# Editing a nanobody against a phage connector protein

The target is the phage gp6-like head-tail connector protein from Bacillota.

Target sequence: MALPEGLLDDVKNYVDMTWEDPESEKKLSGIIARGMAYINRIAGSEQDFTEEAKPRELLFDYVRYVRAGALDEYVKNYLPELLALQIDRKVERYADQQTPAE

Starting nanobody, numbered sequentially: EVQLVESGGGTVQPGGSLRLSCEVSGTLKEGDLVGWDRQAPGKQRELVATIAINGLTAYADSVKGRFAISRDKDKNTVYLEMNNLKPEDTAVYYCDVIDLLNTDPDAENSWGQGTQVTVSS

Folding the sequences together gives this model.
């Protein structure tokens, strides 16, 4: 899955990766993609990570913490925001899933 | 894998109370969030309350002050106490679990079959 346009560059700037290194960019892209899936699962729908809003903030910090091997600290530190993300976003699977029993 | 069984639904008059139960098969672990969603006919499914294993809770604005989520560690059960019920609370209520420490991009939340709550005069 391709990342949204400009997202890789924005995260590179956020984590102070200001030089070009294809191996580091590939690893970072993988972490970003996993972070997007993680936040979408918590929110119950796909989020717009190009908008300056909470999902983008949570993604950028997810990447920073995961690169440091500190996902458990991310969860502890951001638990209130992750709970708020769930509450602020409605799950819209009803409209996209017209077959009720699977 | 976690399985969830909801119970405690029923029909009550406006202003009434119900307590829903979510029995969790398997052990809830650090990083798990347990939530209650609801879906009324023709409406979007919405999360109404959530509780983390450390006891931190959050509520949708529509139910704040009327609903309370809690956990019984001994019975591995999460409760939703619903007070001052209104006709707009009528919905199927579902329990779900999210593992915040699972980063698998294919991870899915666990959820139960649901229990009907009807508030009618």
């Amino acid at each position: 899955m391709a990342l949204p346009e400009g997202l890789l560059d924005d995260v590179k700037n956020y984590v102070d990766m200001t030089w070009e290194d294809p191996e580091s960019e590939k690893k970072l892209s993988g972490i970003i993609a996993r972070g997007m899936a993680y936040i979408n699962r918590i929110a119950g729908s796909e989020q717009d990570f190009t908008e300056e809003a909470k999902p983008r903030e949570l993604l950028f910090d997810y990447v920073r913490y995961v690169r440091a091997g500190a996902l458990d600290e991310y969860v502890k530190n951001y638990l209130p925001e992750l709970l708020a993300l769930q509450i602020d976003r409605k799950v819209e699977r009803y409209a996209d899933q017209q077959t009720p029993a699977e | 894998e976690v399985q969830l069984v909801e119970s405690g639904g029923g029909t009550v008059q406006p202003g009434g109370s119900l307590r829903l139960s979510c029995e969790v098969s398997g052990t809830l672990k650090e990083g798990d969030l347990v939530g209650w969603d609801r879906q009324a006919p023709g409406k979007q499914r919405e999360l109404v309350a959530t509780i983390a294993i450390n006891g931190l809770t959050a509520y949708a604005d529509s139910v704040k002050g009327r609903f309370a989520i809690s956990r019984d560690k001994d019975k591995n059960t999460v409760y939703l106490e619903m007070n001052n019920l209104k006709p707009e609370d009528t919905a199927v209520y579902y329990c779900d679990v999210i593992d915040l420490l699972n980063t698998d991009p294919d991870a899915e939340n666990s959820w139960g079959q649901g229990t009907q709550v009807t508030v009618s005069s």

All structures and outcomes here are computed predictions, untested by experiment.

## p.Ile98Leu/p.Leu101His

Problem: In the binder's CDR3 loop, Ile98 touches the target's Ile42 and Gln86, and Leu101 touches its Leu71, Asp72 and Val75. These edits would impair predicted recognition. True?

Solution: Not true; predicted recognition improves greatly, and both edits are kept. Leu98 retains only Ile42, while His101 retains Val75 and Asp72, now hydrogen-bonding to the latter. A polar ring may suit this acidic neighbor better than leucine, though neither edit is tested alone.

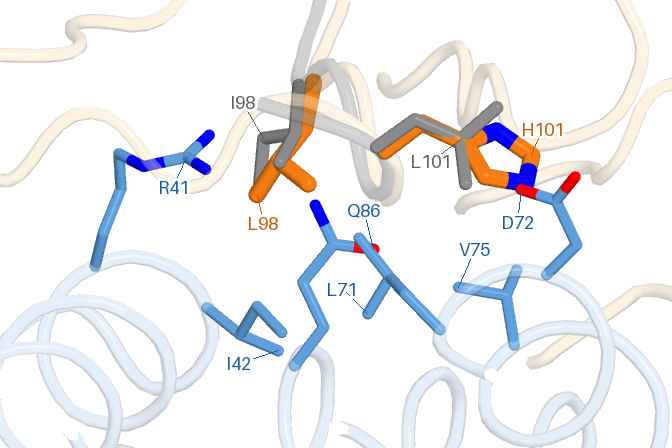
p.Ile98Leu/p.Leu101His near target Ile42, Asp72 and Val75, with old side chains gray, new ones orange and target residues blue. Only one of the repeated predictions is pictured each time, with dashes for its possible hydrogen bonds; the text counts only contacts that most of the models share.

## p.Ala52Gly/p.Ala107Leu

Problem: The binder's Ala52 (CDR2) rests on target Leu79, and Ala107 (CDR3) on target Arg41. Quick check on predicted binding: gain, loss or wash?

Solution: A large loss, with no reliable placement of the binder. Glycine removes a hydrophobic methyl group and leucine adds bulk; either could be responsible.

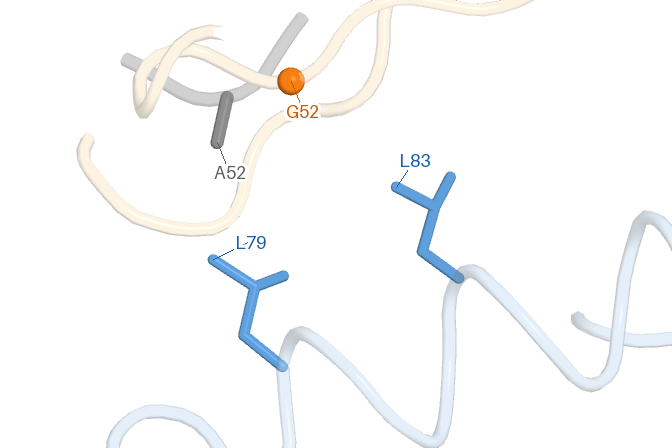
p.Ala52Gly beside target Leu79 and Leu83.

## p.Asp99Glu/p.Glu108Gly

Problem: Both CDR3 acids only graze target Arg41. Is this variant predicted to bind less or more avidly than the best design so far?

Solution: Far less avidly. Glu99 still grazes Arg41, and Gly108 has no stable contact. The binder's Thr103 loses target Tyr38 and Tyr62, and its Pro105 loses Arg34, suggesting that the replaced residues help shape the loop.

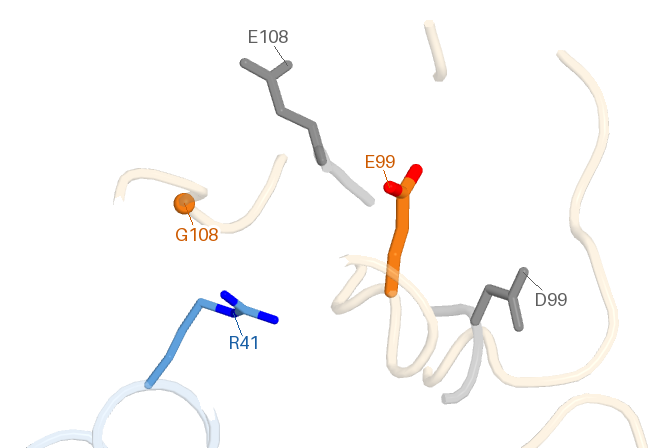
p.Asp99Glu/p.Glu108Gly with target Arg41.

## p.Leu100Phe/p.His101Asn

Problem: In CDR3, Leu100 makes a backbone hydrogen bond to target Tyr38 and nestles against Ile42, Val75 and Leu82. His101 bonds to target Asp72 and touches Val75. Are these edits bad news for predicted binding?

Solution: Yes, very bad news. The binder docks differently, with Phe100 among target Tyr38, Tyr62, Leu71, Tyr74 and Val75, and Asn101 touching only Leu71. The ring may not fit leucine's niche.

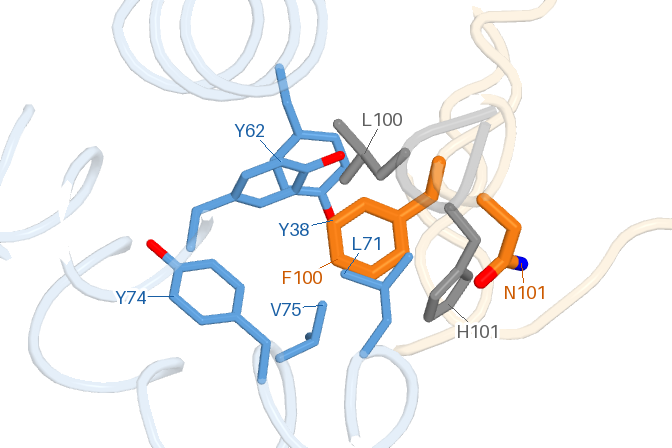
p.Leu100Phe/p.His101Asn near target Tyr38, Tyr62 and Leu71, with the old binder superimposed on the new pose.

## p.Gly31Gln/p.Leu33Asn

Problem: In CDR1, Gly31 skims target Val75, and Leu33 skims Leu79, Leu83 and Gln86. For predicted binding, is this an improvement or a regression?

Solution: A severe regression, with no trustworthy pose. Two polar amides may be unwelcome beside this mostly hydrophobic surface, or the loop may need glycine's flexibility.

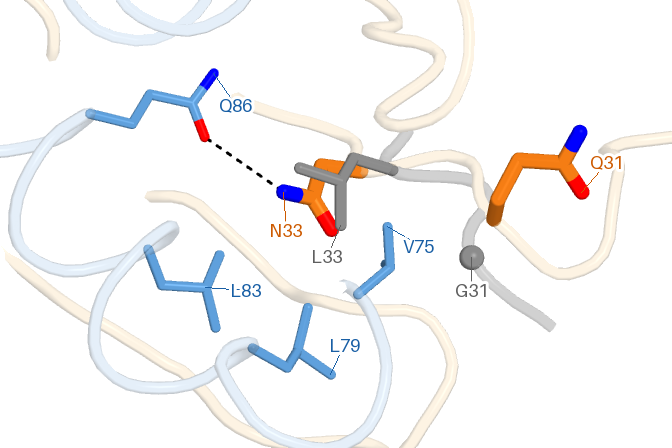
p.Gly31Gln/p.Leu33Asn near target Val75, Leu79, Leu83 and Gln86.

## p.Leu56Val/p.Asp99Lys

Problem: Leu56 in CDR2 covers the target's Leu79, Pro80 and Leu83, while Asp99 in CDR3 brushes Arg41. These edits would impair predicted recognition. True?

Solution: True, and badly. The shorter Val56 reaches only Leu83, and Lys99 has no lasting contact. The binder shifts, breaking the hydrogen bond from its Thr50 to target Gln86. Reduced hydrophobic cover and a disturbed CDR3 are both plausible causes.

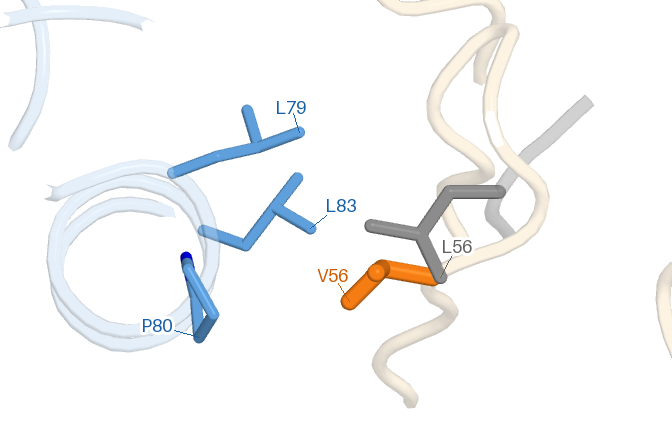
p.Leu56Val against target Leu79, Pro80 and Leu83.

## p.Thr50Gln/p.Leu98Met

Problem: Thr50 in CDR2 touches target Leu83 and hydrogen-bonds to Gln86; Leu98 in CDR3 leans on target Ile42. In the prediction, gain, loss or wash?

Solution: A heavy loss. Met98 keeps Ile42 and Gln50 keeps the bond, but Gln50 loses Leu83. The binder slides, also giving up contacts with target Leu79 and Leu82. Keeping a hydrogen bond seems insufficient when the surrounding packing loosens.

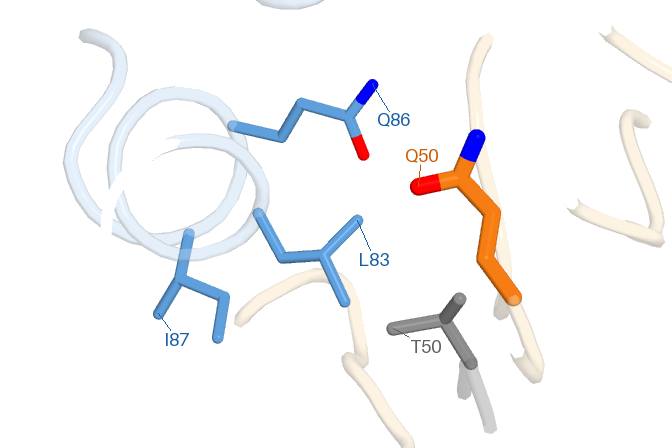
p.Thr50Gln near target Leu83, Gln86 and Ile87.

## p.Asp99Thr/p.Glu108Gly

Problem: These two CDR3 acids lie at the fringe of target Arg41. Should we expect less or more avid binding than with the best design so far?

Solution: Much less avid binding is expected, and no dependable pose emerges. Such faint contacts hardly explain it, although losing two negative charges near an arginine could matter.

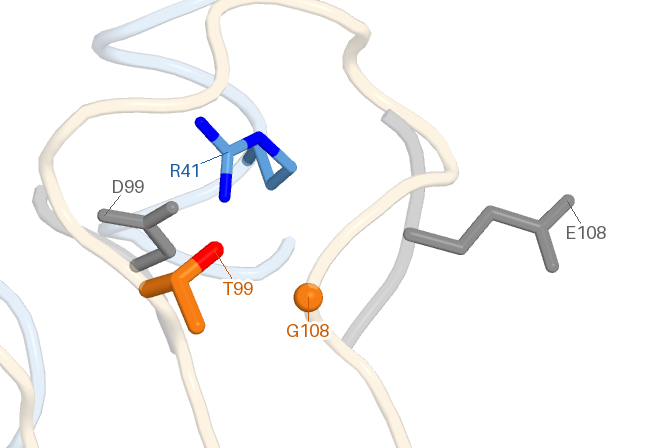
p.Asp99Thr/p.Glu108Gly near target Arg41, with the variant superimposed on the earlier pose.

## p.Thr50Asn/p.Glu108Trp

Problem: The binder's Thr50 meets target Leu83 and Gln86, and its Glu108 just reaches Arg41. Is this pair bad news for modelled binding?

Solution: Yes, it is far worse. Asn50 bonds to Gln86 but loses Leu83, and Trp108 lies against Arg41. The binder shifts, shedding contacts with target Ile42, Leu79 and Ile87. Like glutamine, asparagine lacks threonine's methyl group, which may help seat CDR2.

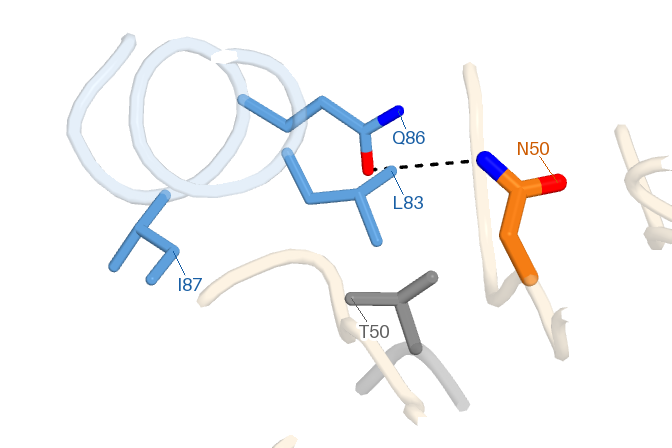
p.Thr50Asn beside target Leu83, Gln86 and Ile87.

## p.Ala52Arg/p.Leu98Phe

Problem: The binder's Ala52 sits on target Leu79, and its Leu98 on Ile42. Does the model give an improvement or a regression?

Solution: A large regression, leaving the pose uncertain. Both edits add bulk at hydrophobic contacts, and one adds charge, so crowding is a plausible cause.

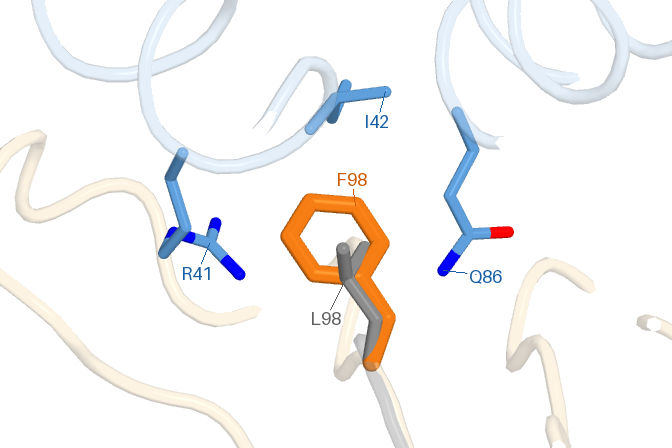
p.Leu98Phe near target Arg41, Ile42 and Gln86, with the variant superimposed on the earlier pose.

## p.Tyr59Phe/p.Asp99Phe

Problem: Tyr59 in CDR2 grazes target Ile87, and Asp99 in CDR3 grazes Arg41. These edits would impair predicted recognition. True?

Solution: True, severely. Neither phenylalanine holds a contact, and the binder moves, losing hydrogen bonds to target Gln86 and Arg34. Glutamate, lysine, threonine and phenylalanine at 99 all accompany losses, hinting that aspartate supports the loop, though each comes with another edit.

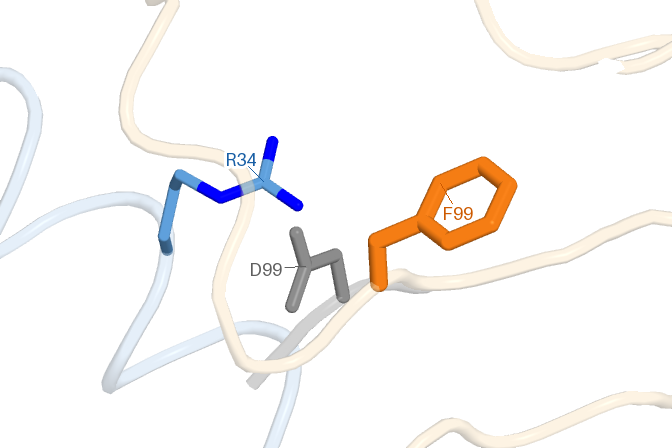
p.Asp99Phe with target Arg34, the old binder superimposed on the new pose.

## p.Thr57Met/p.Asn102Met

Problem: Thr57 in CDR2 lightly touches target Leu83, and the backbone of Asn102 in CDR3 hydrogen-bonds to target Arg41. Predicted gain, loss or wash?

Solution: A large loss. Met57 remains peripheral. Met102 presses against target Tyr38 and Arg41, and the backbone bond to Arg41 passes to the binder's Ala107. Its Thr103 loses target Arg34, Tyr38 and Tyr62, so methionine may be displacing the loop tip.

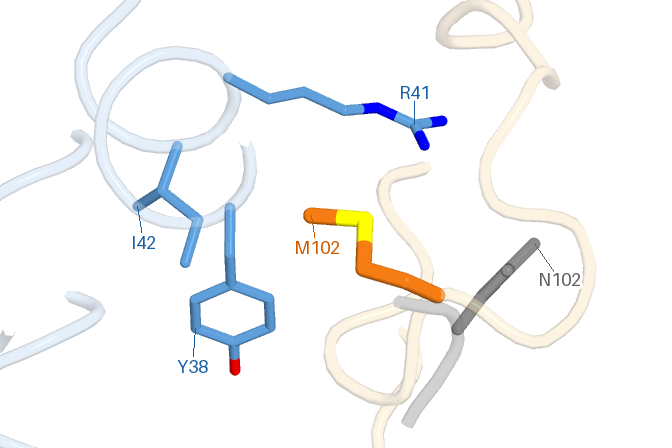
p.Asn102Met near target Tyr38, Arg41 and Ile42.

## p.Leu100Phe/p.Ala107Gly

Problem: In CDR3, Leu100 sits among target Tyr38, Ile42, Val75 and Leu82, and Ala107 touches Arg41. Is predicted binding less or more avid than for the best design so far?

Solution: Far less avid, with no convincing pose. A second setback involving Phe100 supports a leucine-sized niche, although glycine could also loosen the loop.

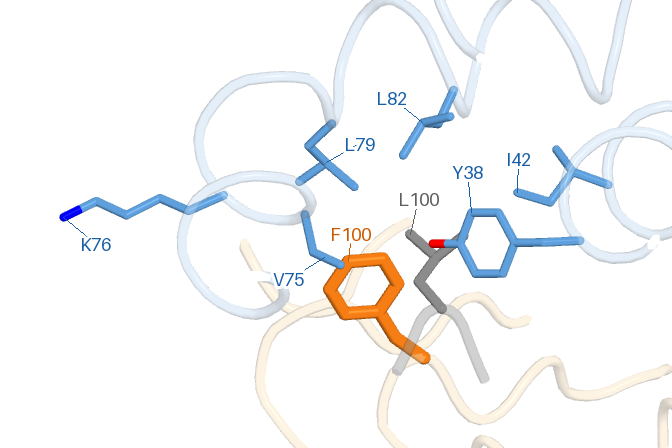
p.Leu100Phe near target Tyr38, Ile42, Val75 and Leu82, with the variant superimposed on the earlier pose.

## p.Tyr59His/p.Thr103Asp

Problem: Tyr59 in CDR2 brushes target Ile87. Thr103 in CDR3 bonds through its backbone to target Arg34 and touches Tyr38, Tyr62 and Leu71. Are these edits bad news for predicted binding?

Solution: No, they are good news, and both carry forward. Asp103 keeps those contacts, adding a salt bridge with Arg34 and a hydrogen bond to Tyr62. A carboxylate suits both partners and probably helps. His59 still only brushes Ile87, but the neighboring binder residue Ala60 now packs there, so credit may be shared.

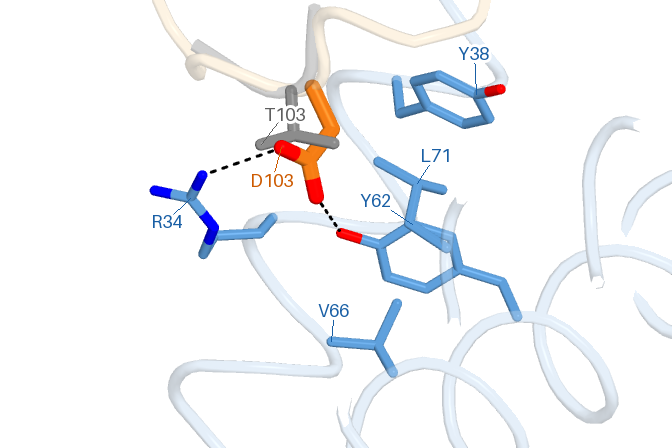
p.Thr103Asp among target Arg34, Tyr38, Tyr62 and Leu71.

## p.Asp32Tyr/p.Val34Ile

Problem: Neither of these CDR1 residues has a consistent contact with the target. For predicted binding, is this an improvement or a regression?

Solution: An improvement, and both edits join the best design so far. Neither new residue holds a target contact, and the binder's His101 even loses its bond to target Asp72. The contacts do not explain the gain; better packing within the binder is one possibility.

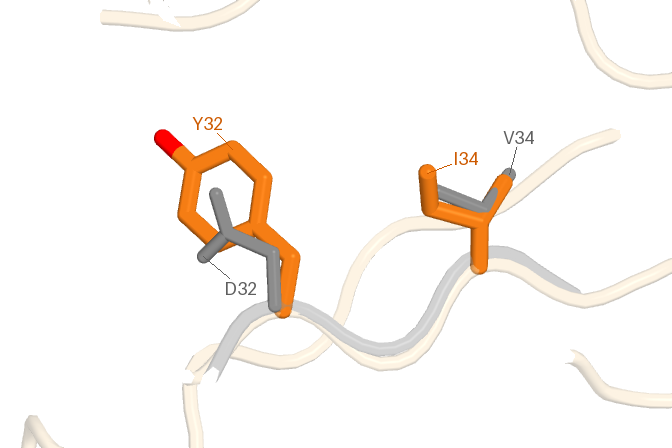
p.Asp32Tyr/p.Val34Ile, with no target residue close enough to draw.

## p.Leu33Asn/p.His101Arg

Problem: Leu33 in CDR1 now rests on target Gln86, and His101 in CDR3 on Val75. These edits would impair predicted recognition. True?

Solution: True, though less drastically than in the earlier setbacks. Asn33 hydrogen-bonds to Gln86, while the binder's Thr50 loses that bond. Arg101 keeps Val75 and forms a salt bridge with target Asp72, and binder Asp61 forms another with target Lys90. These new pairings may not repay the cost of shedding water and losing leucine's packing.

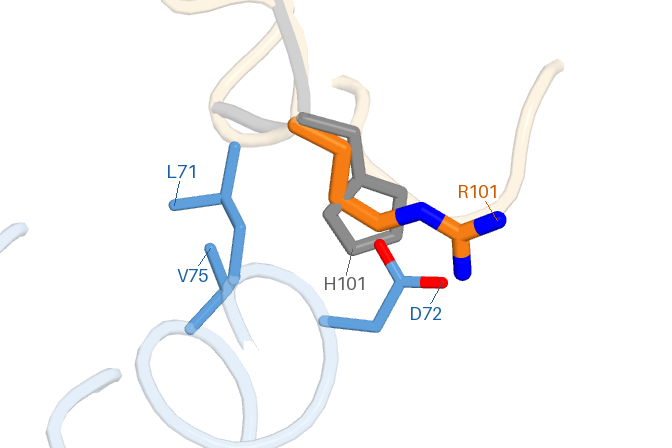
p.His101Arg near target Leu71, Asp72 and Val75.

## p.Asp104Trp/p.Ala107Asp

Problem: In CDR3, Asp104 skims target Arg34, and Ala107 lies against Arg41. What is the prediction: gain, loss or wash?

Solution: A steep loss. Trp104 only grazes Arg41, and Asp107 touches it without forming a salt bridge. The binder's Asp103 loses its backbone bond to Arg34 and its contact with target Tyr38, suggesting a distorted loop tip.

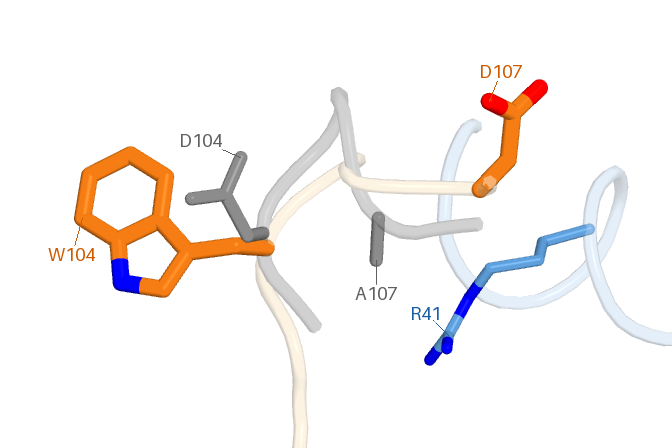
p.Asp104Trp/p.Ala107Asp near target Arg41, with the old binder superimposed on the new pose.

## p.His101Ile/p.Asp103Val

Problem: In CDR3, His101 touches target Val75, while Asp103 bonds to Arg34 and Tyr62 and touches Tyr38 and Leu71. Is this variant predicted to bind less or more avidly than the best design so far?

Solution: Much less avidly. Ile101 touches target Asp72 and Val75, while Val103 meets only Tyr38 and Arg41. The binder's Leu98 loses Ile42, and its Asn102 and Ala107 lose Arg41. Valine cannot reproduce the carboxylate's bonds, which probably helps unseat the loop.

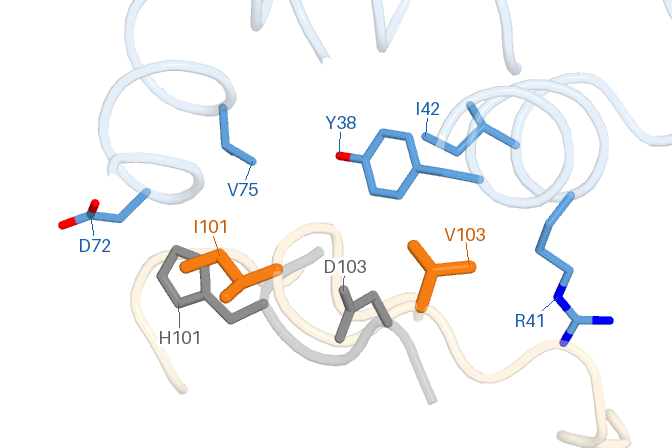
p.His101Ile/p.Asp103Val near target Tyr38, Arg41, Asp72 and Val75, with the old binder superimposed on the new pose.

## The resulting design

The best design overall carries p.Asp32Tyr/p.Val34Ile/p.Tyr59His/p.Ile98Leu/p.Leu101His/p.Thr103Asp. It is predicted to bind far better than the starting nanobody, with a confidently modelled interface.

Final sequence: EVQLVESGGGTVQPGGSLRLSCEVSGTLKEGYLIGWDRQAPGKQRELVATIAINGLTAHADSVKGRFAISRDKDKNTVYLEMNNLKPEDTAVYYCDVLDLHNDDPDAENSWGQGTQVTVSS

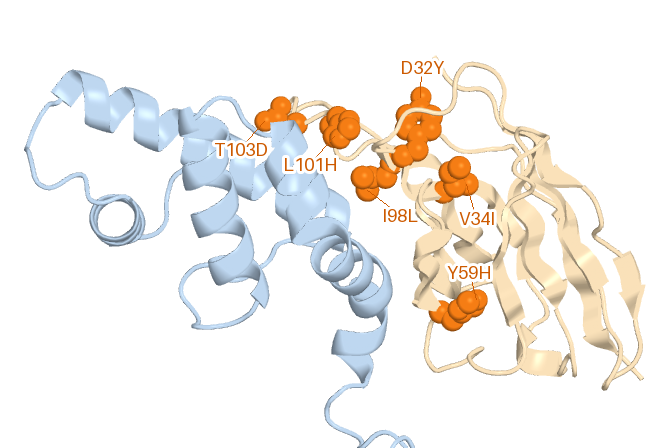
The final complex, with the target pale blue, the binder pale orange and side chains that differ from the start as orange spheres.

## What this target wants

Because the edits come in pairs, preferences at single positions are inferences.

Along the target's helical stretch from Leu79 to Ile87, the predictions favor close hydrophobic packing by the binder's Leu47, Ala52, Leu56 and Ala58. Thr50 both packs and hydrogen-bonds to target Gln86, which Leu33 also touches.

In CDR3, they favor leucines at 98 and 100 against target Ile42, histidine at 101 over Val75, and aspartate at 103 pairing with Arg34 and Tyr62. The binder's Asn102 and small Ala107 meet target Arg41, while Pro105 rests on Arg34. Away from the contacts, the binder's Tyr32 and Ile34 are favored as a pair.

The predictions discourage aromatic rings at binder positions 98 and 100, amides at 33 and 50, shortening Leu56, and replacing Ala52 or Ala107. They also favor leaving Asp99, Asp104 and Glu108 alone despite their faint contacts. A new salt bridge is no guarantee: the favored one comes with the surrounding contacts intact.